The target is a bacterial DUF159 family protein.

Target sequence: MCGGVFYRANGKDARVYFPNPKATLPVSRKDGSVILLPWGRRKVQAGALPLGGWARLDSIYAGRWDRWFPVPVKLPVLQFMEKDVEGGTHWFDLTTGKWIQGLVARDQHEQRVYVVTVEPEREDAVHDRWPRILS

Starting nanobody, numbered sequentially along its chain: EVQLVESGGGLVQPGRSLTLSCAASGFTFSSTAMGWYRQAPGKQRELVAAILGGTTDYADSVKGRFTISRDNAKNSIYLQMNSLRPEDTALYYCAARYFGLSVYTYWGQGTQVTVSS

The predicted pose of the binder on its target:
């Protein structure tokens, strides 16, 4: 699953990894602005939102996220990272005009952003789950 | 206007089979996730089966007994229900879900399945 991203927002570059509890993802708003939201939740973090950094598209369609009022968002990242089955790290570029889909979940207290995942369509995929990439 | 029309419900004896159909219109069918949900009296609506692009998902309680299928030419989904049990008694809903630039869920009116011993 996508364990890291590289993005450029607000004039700064950031390389961010999910295990970091301070990790944020850039989220595009409808007005064209970009905000940073916490990337998922780790076991060490309090709260009731789902653990992990990812939301499977099949789980979203099954309604398993509905209780957190899911909102689809664009994640304007430039690269994403996957680990292969042997633990090797691979970085992939997003081509111009493509973006990773995120899901913003919320409750009474907070909101967090998750990377939406699907089965890979590429034969060269190094993992059985990939970020959902849209045009 | 989006329409989802379920059919095929009825009263059946335990162990028998039933096929539900859902005809869809008013949206791009082939790119939309479709599913069957059910709600028994006094319970929350639950997933039965979902299908997107040939990938299927089933509730544990129906796995091996129920099969969802999709016919894009007829804009329809089906639920083949085999080995029916009294606990399968519920109102069965067809649903169309989209999670893209925005999110939509459309529900049919439901078709009743009653399995009585």
């Amino acid at each position: 699953m996508c364990g890291g991203v590289f993005y450029r927002a607000n004039g700064k570059d950031a390389r961010v990894y999910f295990p970091n509890p301070k990790a944020t993802l850039p989220v595009s708003r409808k007005d064209g602005s970009v905000i940073l939201l916490p990337w998922g939740r780790r076991k060490v973090q309090a709260g009731a939102l789902p653990l992990g950094g990812w939301a499977r598209l099949d789980s979203i369609y099954a309604g398993r996220w509905d209780r957190w009022f899911p909102v689809p968002v664009k994640l304007p990242v430039l690269q994403f990272m996957e680990k292969d089955v042997e633990g090797g790290t691979h970085w992939f570029d997003l081509t111009t005009g493509k973006w990773i889909q995120g899901l913003v979940a919320r409750d009474q207290h907070e909101q967090r952003v998750y990377v939406v995942t699907v089965e890979p369509e590429r034969e060269d995929a190094v993992h059985d789950r990939w970020p959902r990439i849209l045009s | 206007e989006v329409q989802l029309v379920e059919s095929g419900g009825g009263l059946v004896q335990p162990g028998r089979s039933l096929t539900l159909s859902c005809a869809a219109s008013g949206f791009t069918f082939s790119s939309t996730a479709m599913g069957w949900y059910r709600q028994a009296p006094g319970k929350q609506r639950e997933l039965v089966a979902a299908i997107l692009g040939g990938t299927t998902d089933y509730a544990d309680s129906v796995k091996g007994r129920f099969t969802i299928s999709r016919d894009n030419a007829k804009n329809s989904i089906y639920l083949q229900m085999n080995s029916l049990r009294p606990e399968d008694t519920a109102l069965y809903y067809c649903a169309a879900r989209y999670f893209g630039l925005s999110v939509y869920t459309y529900w049919g009116q439901g078709t009743q399945v009653t399995v009585s011993s």

All structures and binding effects described here are computed rather than measured.

## Round 1: Asp57 to Met

Changing the binder's Asp57 to Met is predicted to weaken binding, so the starting design remains the current lead. This CDR2 aspartate forms a salt bridge with target Arg64. The variant cannot be placed reliably on the target, but the loss of that charge pair is a likely cause.

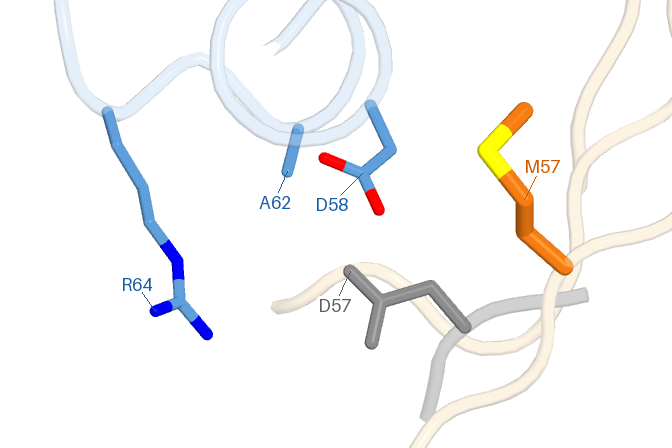
Asp57 to Met, with the old side chain in gray, the new one in orange, and target Asp58, Ala62 and Arg64 in blue. In every panel, a dashed line is a polar contact in that particular model; the text follows the consensus of the predictions, so the two can differ.

## Round 2: Phe99 to Leu

With Phe99 changed to Leu in CDR3, predicted engagement falls below that of the current lead. The ring nestles among target Leu57, Ile60, Tyr61, Pro70, Val71, Pro72, Gln101 and Leu103, while its backbone hydrogen bonds to target Tyr61, Gln101 and Arg132. The variant's pose is uncertain, though the smaller leucine probably underfills this largely hydrophobic pocket.

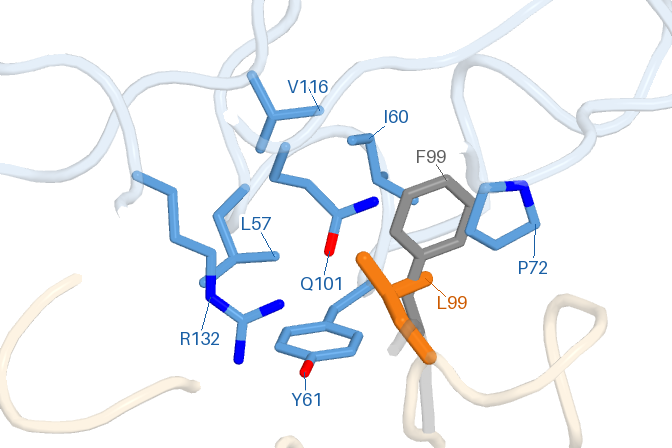
Phe99 to Leu, among target residues including Leu57, Ile60, Tyr61 and Pro72.

## Round 3: Leu101 to Ile

We estimate that changing Leu101 to Ile diminishes binding. This CDR3 leucine rests against target Trp99. Isoleucine is similarly hydrophobic but branches closer to the backbone, which may suit the loop less well. Without a dependable pose, that remains a guess.

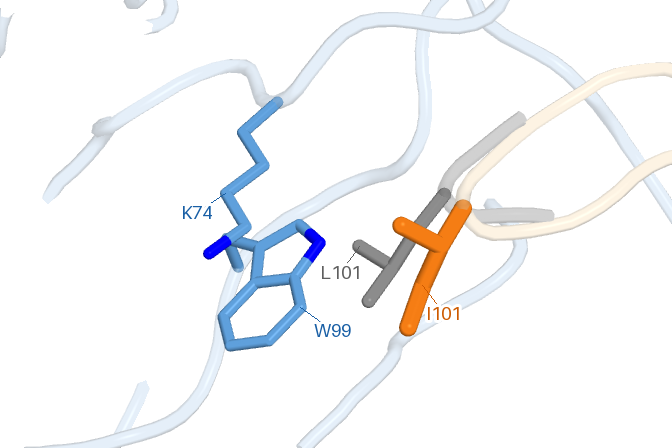
Leu101 to Ile, with target Lys74 and Trp99.

## Round 4: Tyr98 to Met

If Tyr98 is changed to Met, the nanobody is expected to bind far less strongly. This CDR3 tyrosine only grazes target Tyr61, and the variant has no trustworthy pose, so contacts do not explain the large loss. The ring may help hold the loop in shape.

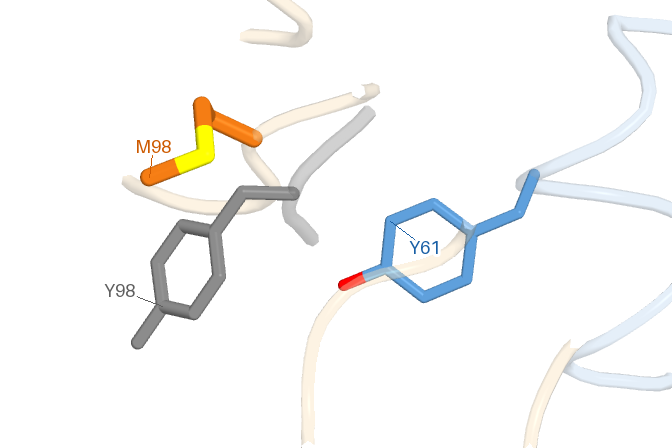
Tyr98 to Met, with target Tyr61.

## Round 5: Gly100 to Asp

Changing Gly100 to Asp is predicted to weaken binding. The backbone of this CDR3 glycine hydrogen bonds to target Gln101. How the variant sits is unclear, but glycine may allow a backbone turn that aspartate finds costly.

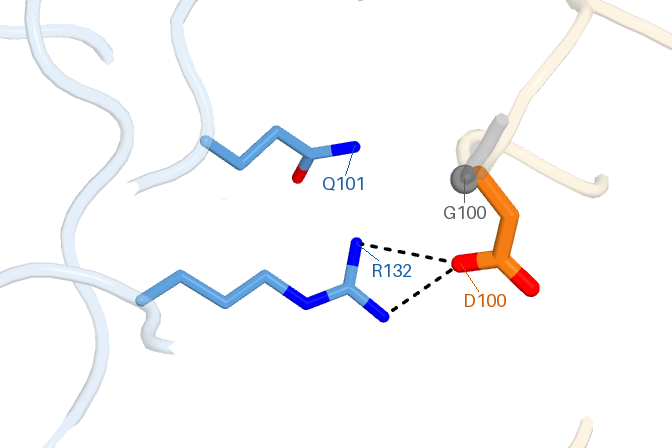
Gly100 to Asp, with target Gln101 and Arg132.

## Round 6: Ser102 to Asn

With Ser102 changed to Asn, predicted engagement is comparable to that of the current lead, and the change is not kept. Both residues merely brush target Pro72, which suggests that this CDR3 side chain contributes little. The binder's framework Tyr37 gains a hydrogen bond to the backbone of target Ala62, with no evident benefit.

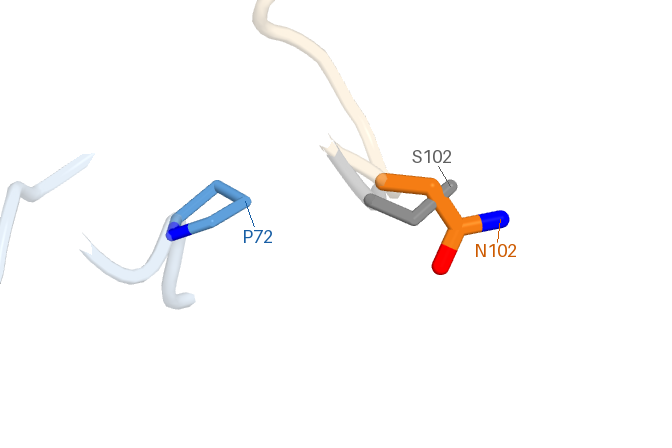
Ser102 to Asn, with target Pro72.

## Round 7: Arg97 to Ala

We estimate that changing Arg97 to Ala diminishes binding. This CDR3 arginine lies against target Tyr61, hydrogen bonds to its backbone and forms a salt bridge with target Asp66. The variant's placement is unreliable, but a methyl group presumably lacks both the reach and the charge for these jobs.

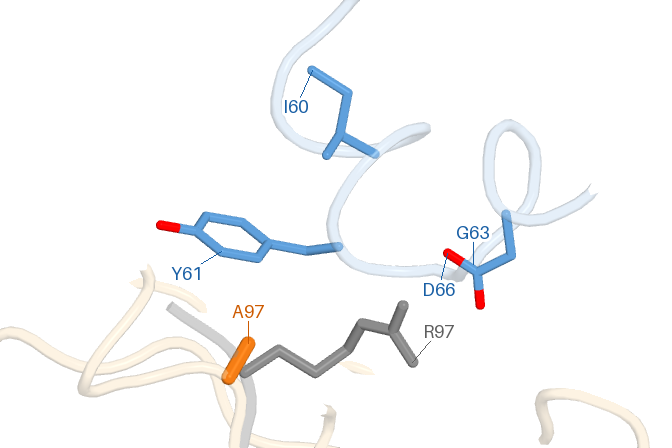
Arg97 to Ala, laid onto the earlier design's pose, with target Ile60, Tyr61 and Asp66.

## Round 8: Val103 to Phe

If Val103 is changed to Phe, the nanobody is expected to bind far more strongly, and this variant becomes the current lead. Valine at this CDR3 position reaches only target Pro72, whereas phenylalanine covers Pro70 as well. Aromatic rings stack well against prolines, which plausibly accounts for the gain.

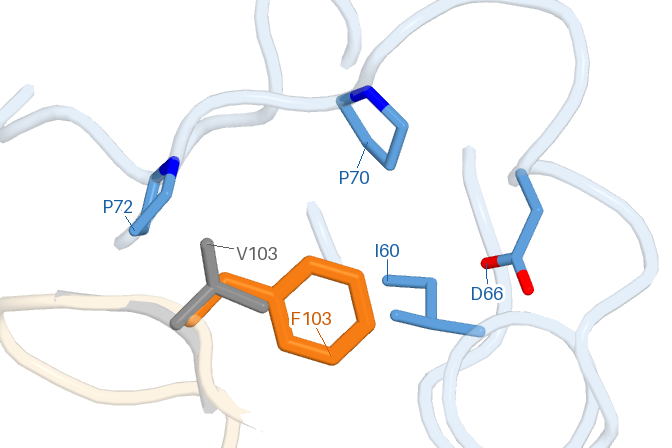
Val103 to Phe, with target Ile60, Asp66, Pro70 and Pro72.

## Round 9: Leu52 to Tyr

With Leu52 changed to Tyr in CDR2, predicted engagement improves, so the current lead now carries Tyr52 and Phe103. Leucine meets only target Tyr61, while tyrosine also reaches Leu57 and Asp58 on the same helical stretch.

Nearby, binder Ala50 settles against target Ala62, binder Thr55 meets target Asp58, and the backbone of binder Tyr58 hydrogen bonds to target Arg64. This broader coverage seems to outweigh a lost hydrogen bond between binder Tyr37 and the backbone of target Tyr61.

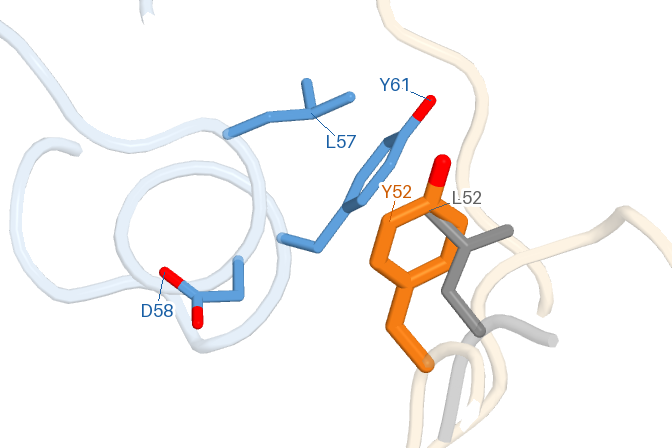
Leu52 to Tyr, with target Leu57, Asp58 and Tyr61.

## Round 10: Phe103 to Pro

We estimate that changing Phe103 to Pro greatly diminishes binding. In the current lead, the ring contacts target Ile60 as well as Pro70 and Pro72, and proline keeps only Pro72. Binder Arg97 also loses its hydrogen bond to the backbone of target Tyr61, so proline may distort CDR3 besides covering less surface.

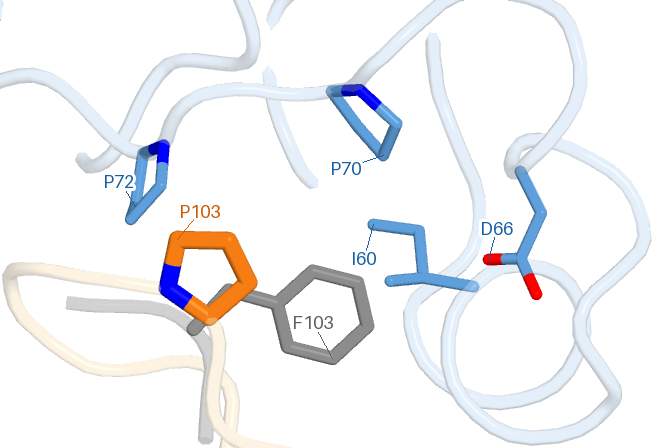
Phe103 to Pro, with target Ile60, Asp66, Pro70 and Pro72.

## Round 11: Leu101 to Asn

If Leu101 is changed to Asn, the nanobody is expected to bind about as strongly, and leucine stays. Packing against target Trp99 gives way to glancing contact with Trp99 and Pro72. That packing therefore seems dispensable in the current lead, and the earlier isoleucine result may reflect shape more than hydrophobicity.

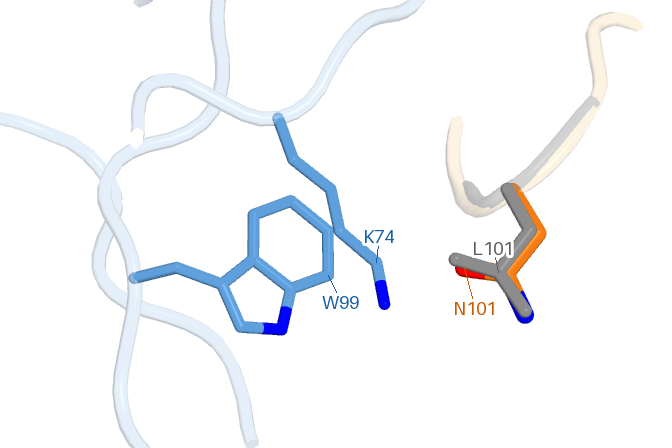
Leu101 to Asn, with target Lys74 and Trp99.

## Round 12: Phe103 to Gln

Changing Phe103 to Gln is predicted to weaken binding. Glutamine still meets target Pro72 and hydrogen bonds to the backbone of Pro70, but gives up the packing against Ile60 and Pro70. Binder Ala50 and Asp57 also lose their packing with target Ala62, as does binder Thr55 with target Asp58. The new hydrogen bond apparently cannot replace the ring's nonpolar surface.

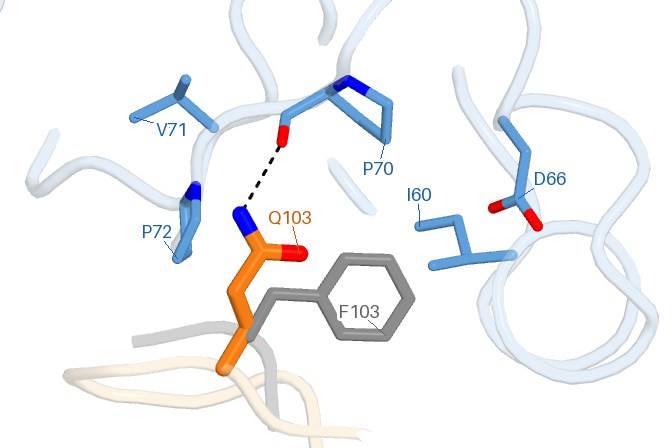
Phe103 to Gln, with target Ile60, Pro70, Val71 and Pro72.

## Round 13: Ala33 to Gly

With Ala33 changed to Gly in CDR1, predicted engagement improves, and Gly33 joins the current lead. Alanine presses against target Tyr61, which glycine hardly contacts. The backbone of binder Ser31 now hydrogen bonds to that tyrosine, and binder Thr55 to target Asp58, although binder Tyr58 loses its backbone bond to target Arg64. Removing the methyl group may let the loops settle closer around the helix.

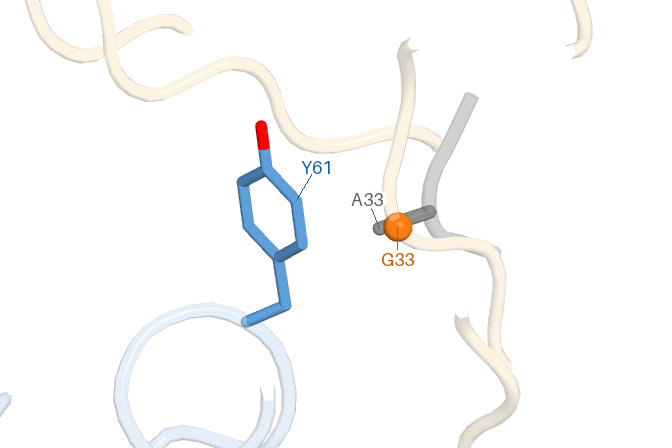
Ala33 to Gly, with target Tyr61.

## Round 14: Tyr52 to Met

We estimate that changing Tyr52 to Met sharply diminishes binding. Methionine retains contact with target Leu57 and Tyr61 but not Asp58. Hydrogen bonds also disappear between binder Ser31 and target Tyr61, binder Thr55 and target Asp58, and binder Phe99 and target Gln101. The rigid ring may brace the wider interface in a way that an aliphatic chain cannot.

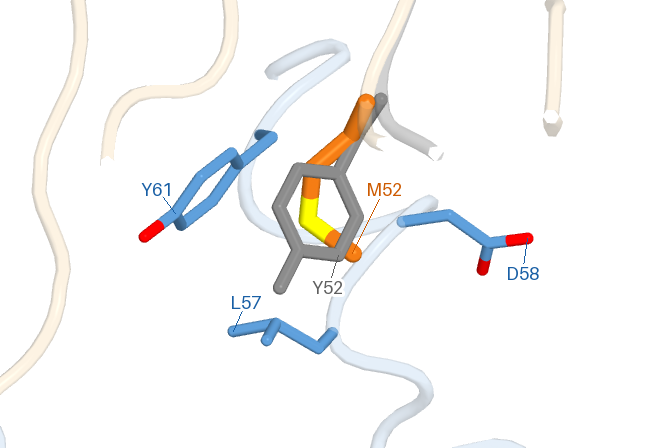
Tyr52 to Met, with target Leu57, Asp58 and Tyr61.

## Round 15: Phe103 to Ile

If Phe103 is changed to Ile, the nanobody is expected to bind far less strongly. Isoleucine loses target Ile60 and Pro70 and, like valine, reaches only Pro72. The hydrogen bond from binder Thr55 to target Asp58 goes too. Hydrophobicity alone appears insufficient without the breadth of the aromatic ring.

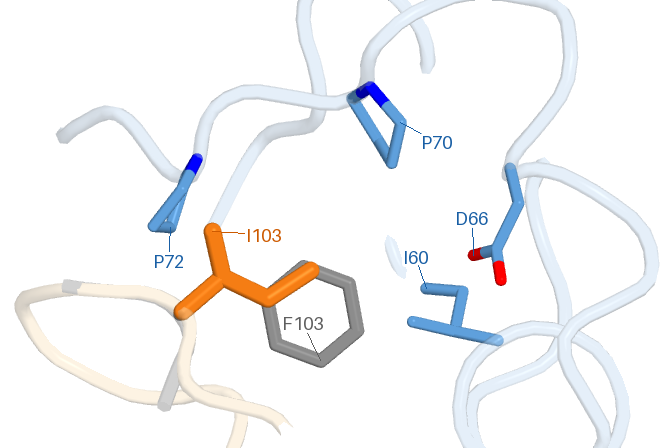
Phe103 to Ile, with target Ile60, Asp66, Pro70 and Pro72.

## Round 16: Gly33 to Asn

Changing Gly33 to Asn is predicted to weaken binding greatly. Asparagine restores packing against target Tyr61, but binder Ser31 loses its backbone hydrogen bond to that residue, and binder Thr55 loses both its bond and its packing with target Asp58. As with alanine, a side chain here seems to obstruct a closer fit.

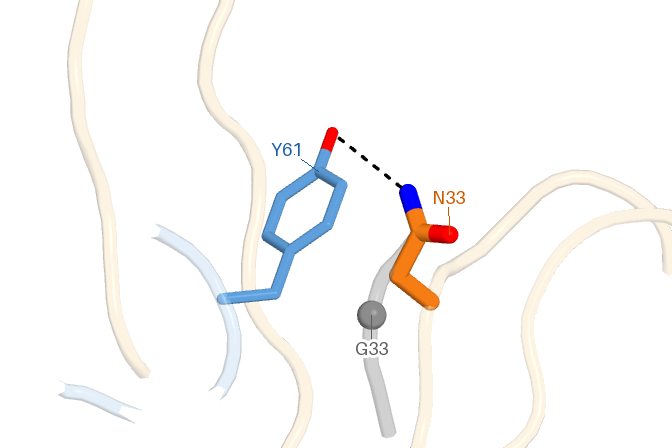
Gly33 to Asn, with target Tyr61.

## Round 17: Gly100 to Asp

With Gly100 changed to Asp, now alongside Gly33, Tyr52 and Phe103, predicted engagement falls below that of the current lead. Aspartate keeps the backbone hydrogen bond to target Gln101 and adds a salt bridge with target Arg132, but binder Phe99 loses its backbone bond to target Tyr61. Disturbing the loop probably costs more than the charge pair returns.

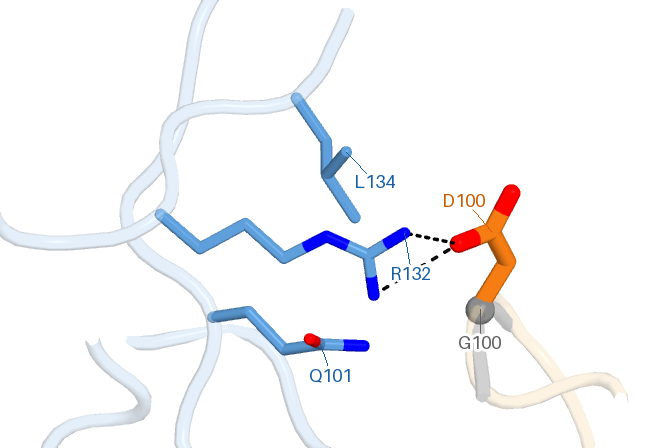
Gly100 to Asp, with target Gln101, Arg132 and Leu134.

## What this target wants from a binder

The best design of the series combines Ala33 to Gly, Leu52 to Tyr and Val103 to Phe. It is predicted to bind far more strongly than the starting nanobody, and its interface is modelled with confidence.

Final sequence: EVQLVESGGGLVQPGRSLTLSCAASGFTFSSTGMGWYRQAPGKQRELVAAIYGGTTDYADSVKGRFTISRDNAKNSIYLQMNSLRPEDTALYYCAARYFGLSFYTYWGQGTQVTVSS

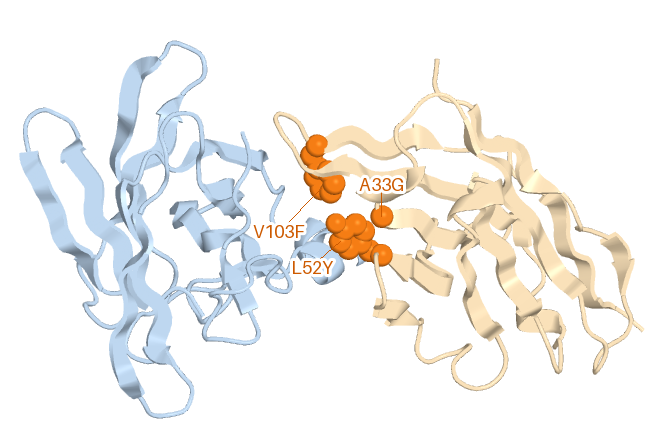
The whole final complex, with the target in pale blue, the binder in pale orange and the side chains that differ from the start as orange spheres.

The predictions favor aromatic side chains at binder positions 52, 99 and 103. Tyr52 lies along the target helix at Leu57, Asp58 and Tyr61, Phe99 fills the pocket between that helix and the neighboring strands, and Phe103 covers target Ile60, Pro70 and Pro72. Every nonaromatic alternative tried at these positions fares worse.

Around this core, the predictions favor complementary charges, with binder Asp57 facing target Arg64 and binder Arg97 facing target Asp66. They also favor glycine at binder positions 33 and 100, where it appears to protect the hydrogen bonds of nearby residues, and tyrosine at 98 despite its scant contact. Binder positions 101 and 102 tolerate asparagine.

The changes to avoid, on these predictions, are replacing the aromatic rings, removing the salt bridges, putting isoleucine at 101 and adding bulk at either glycine, even when the new side chain makes a contact of its own.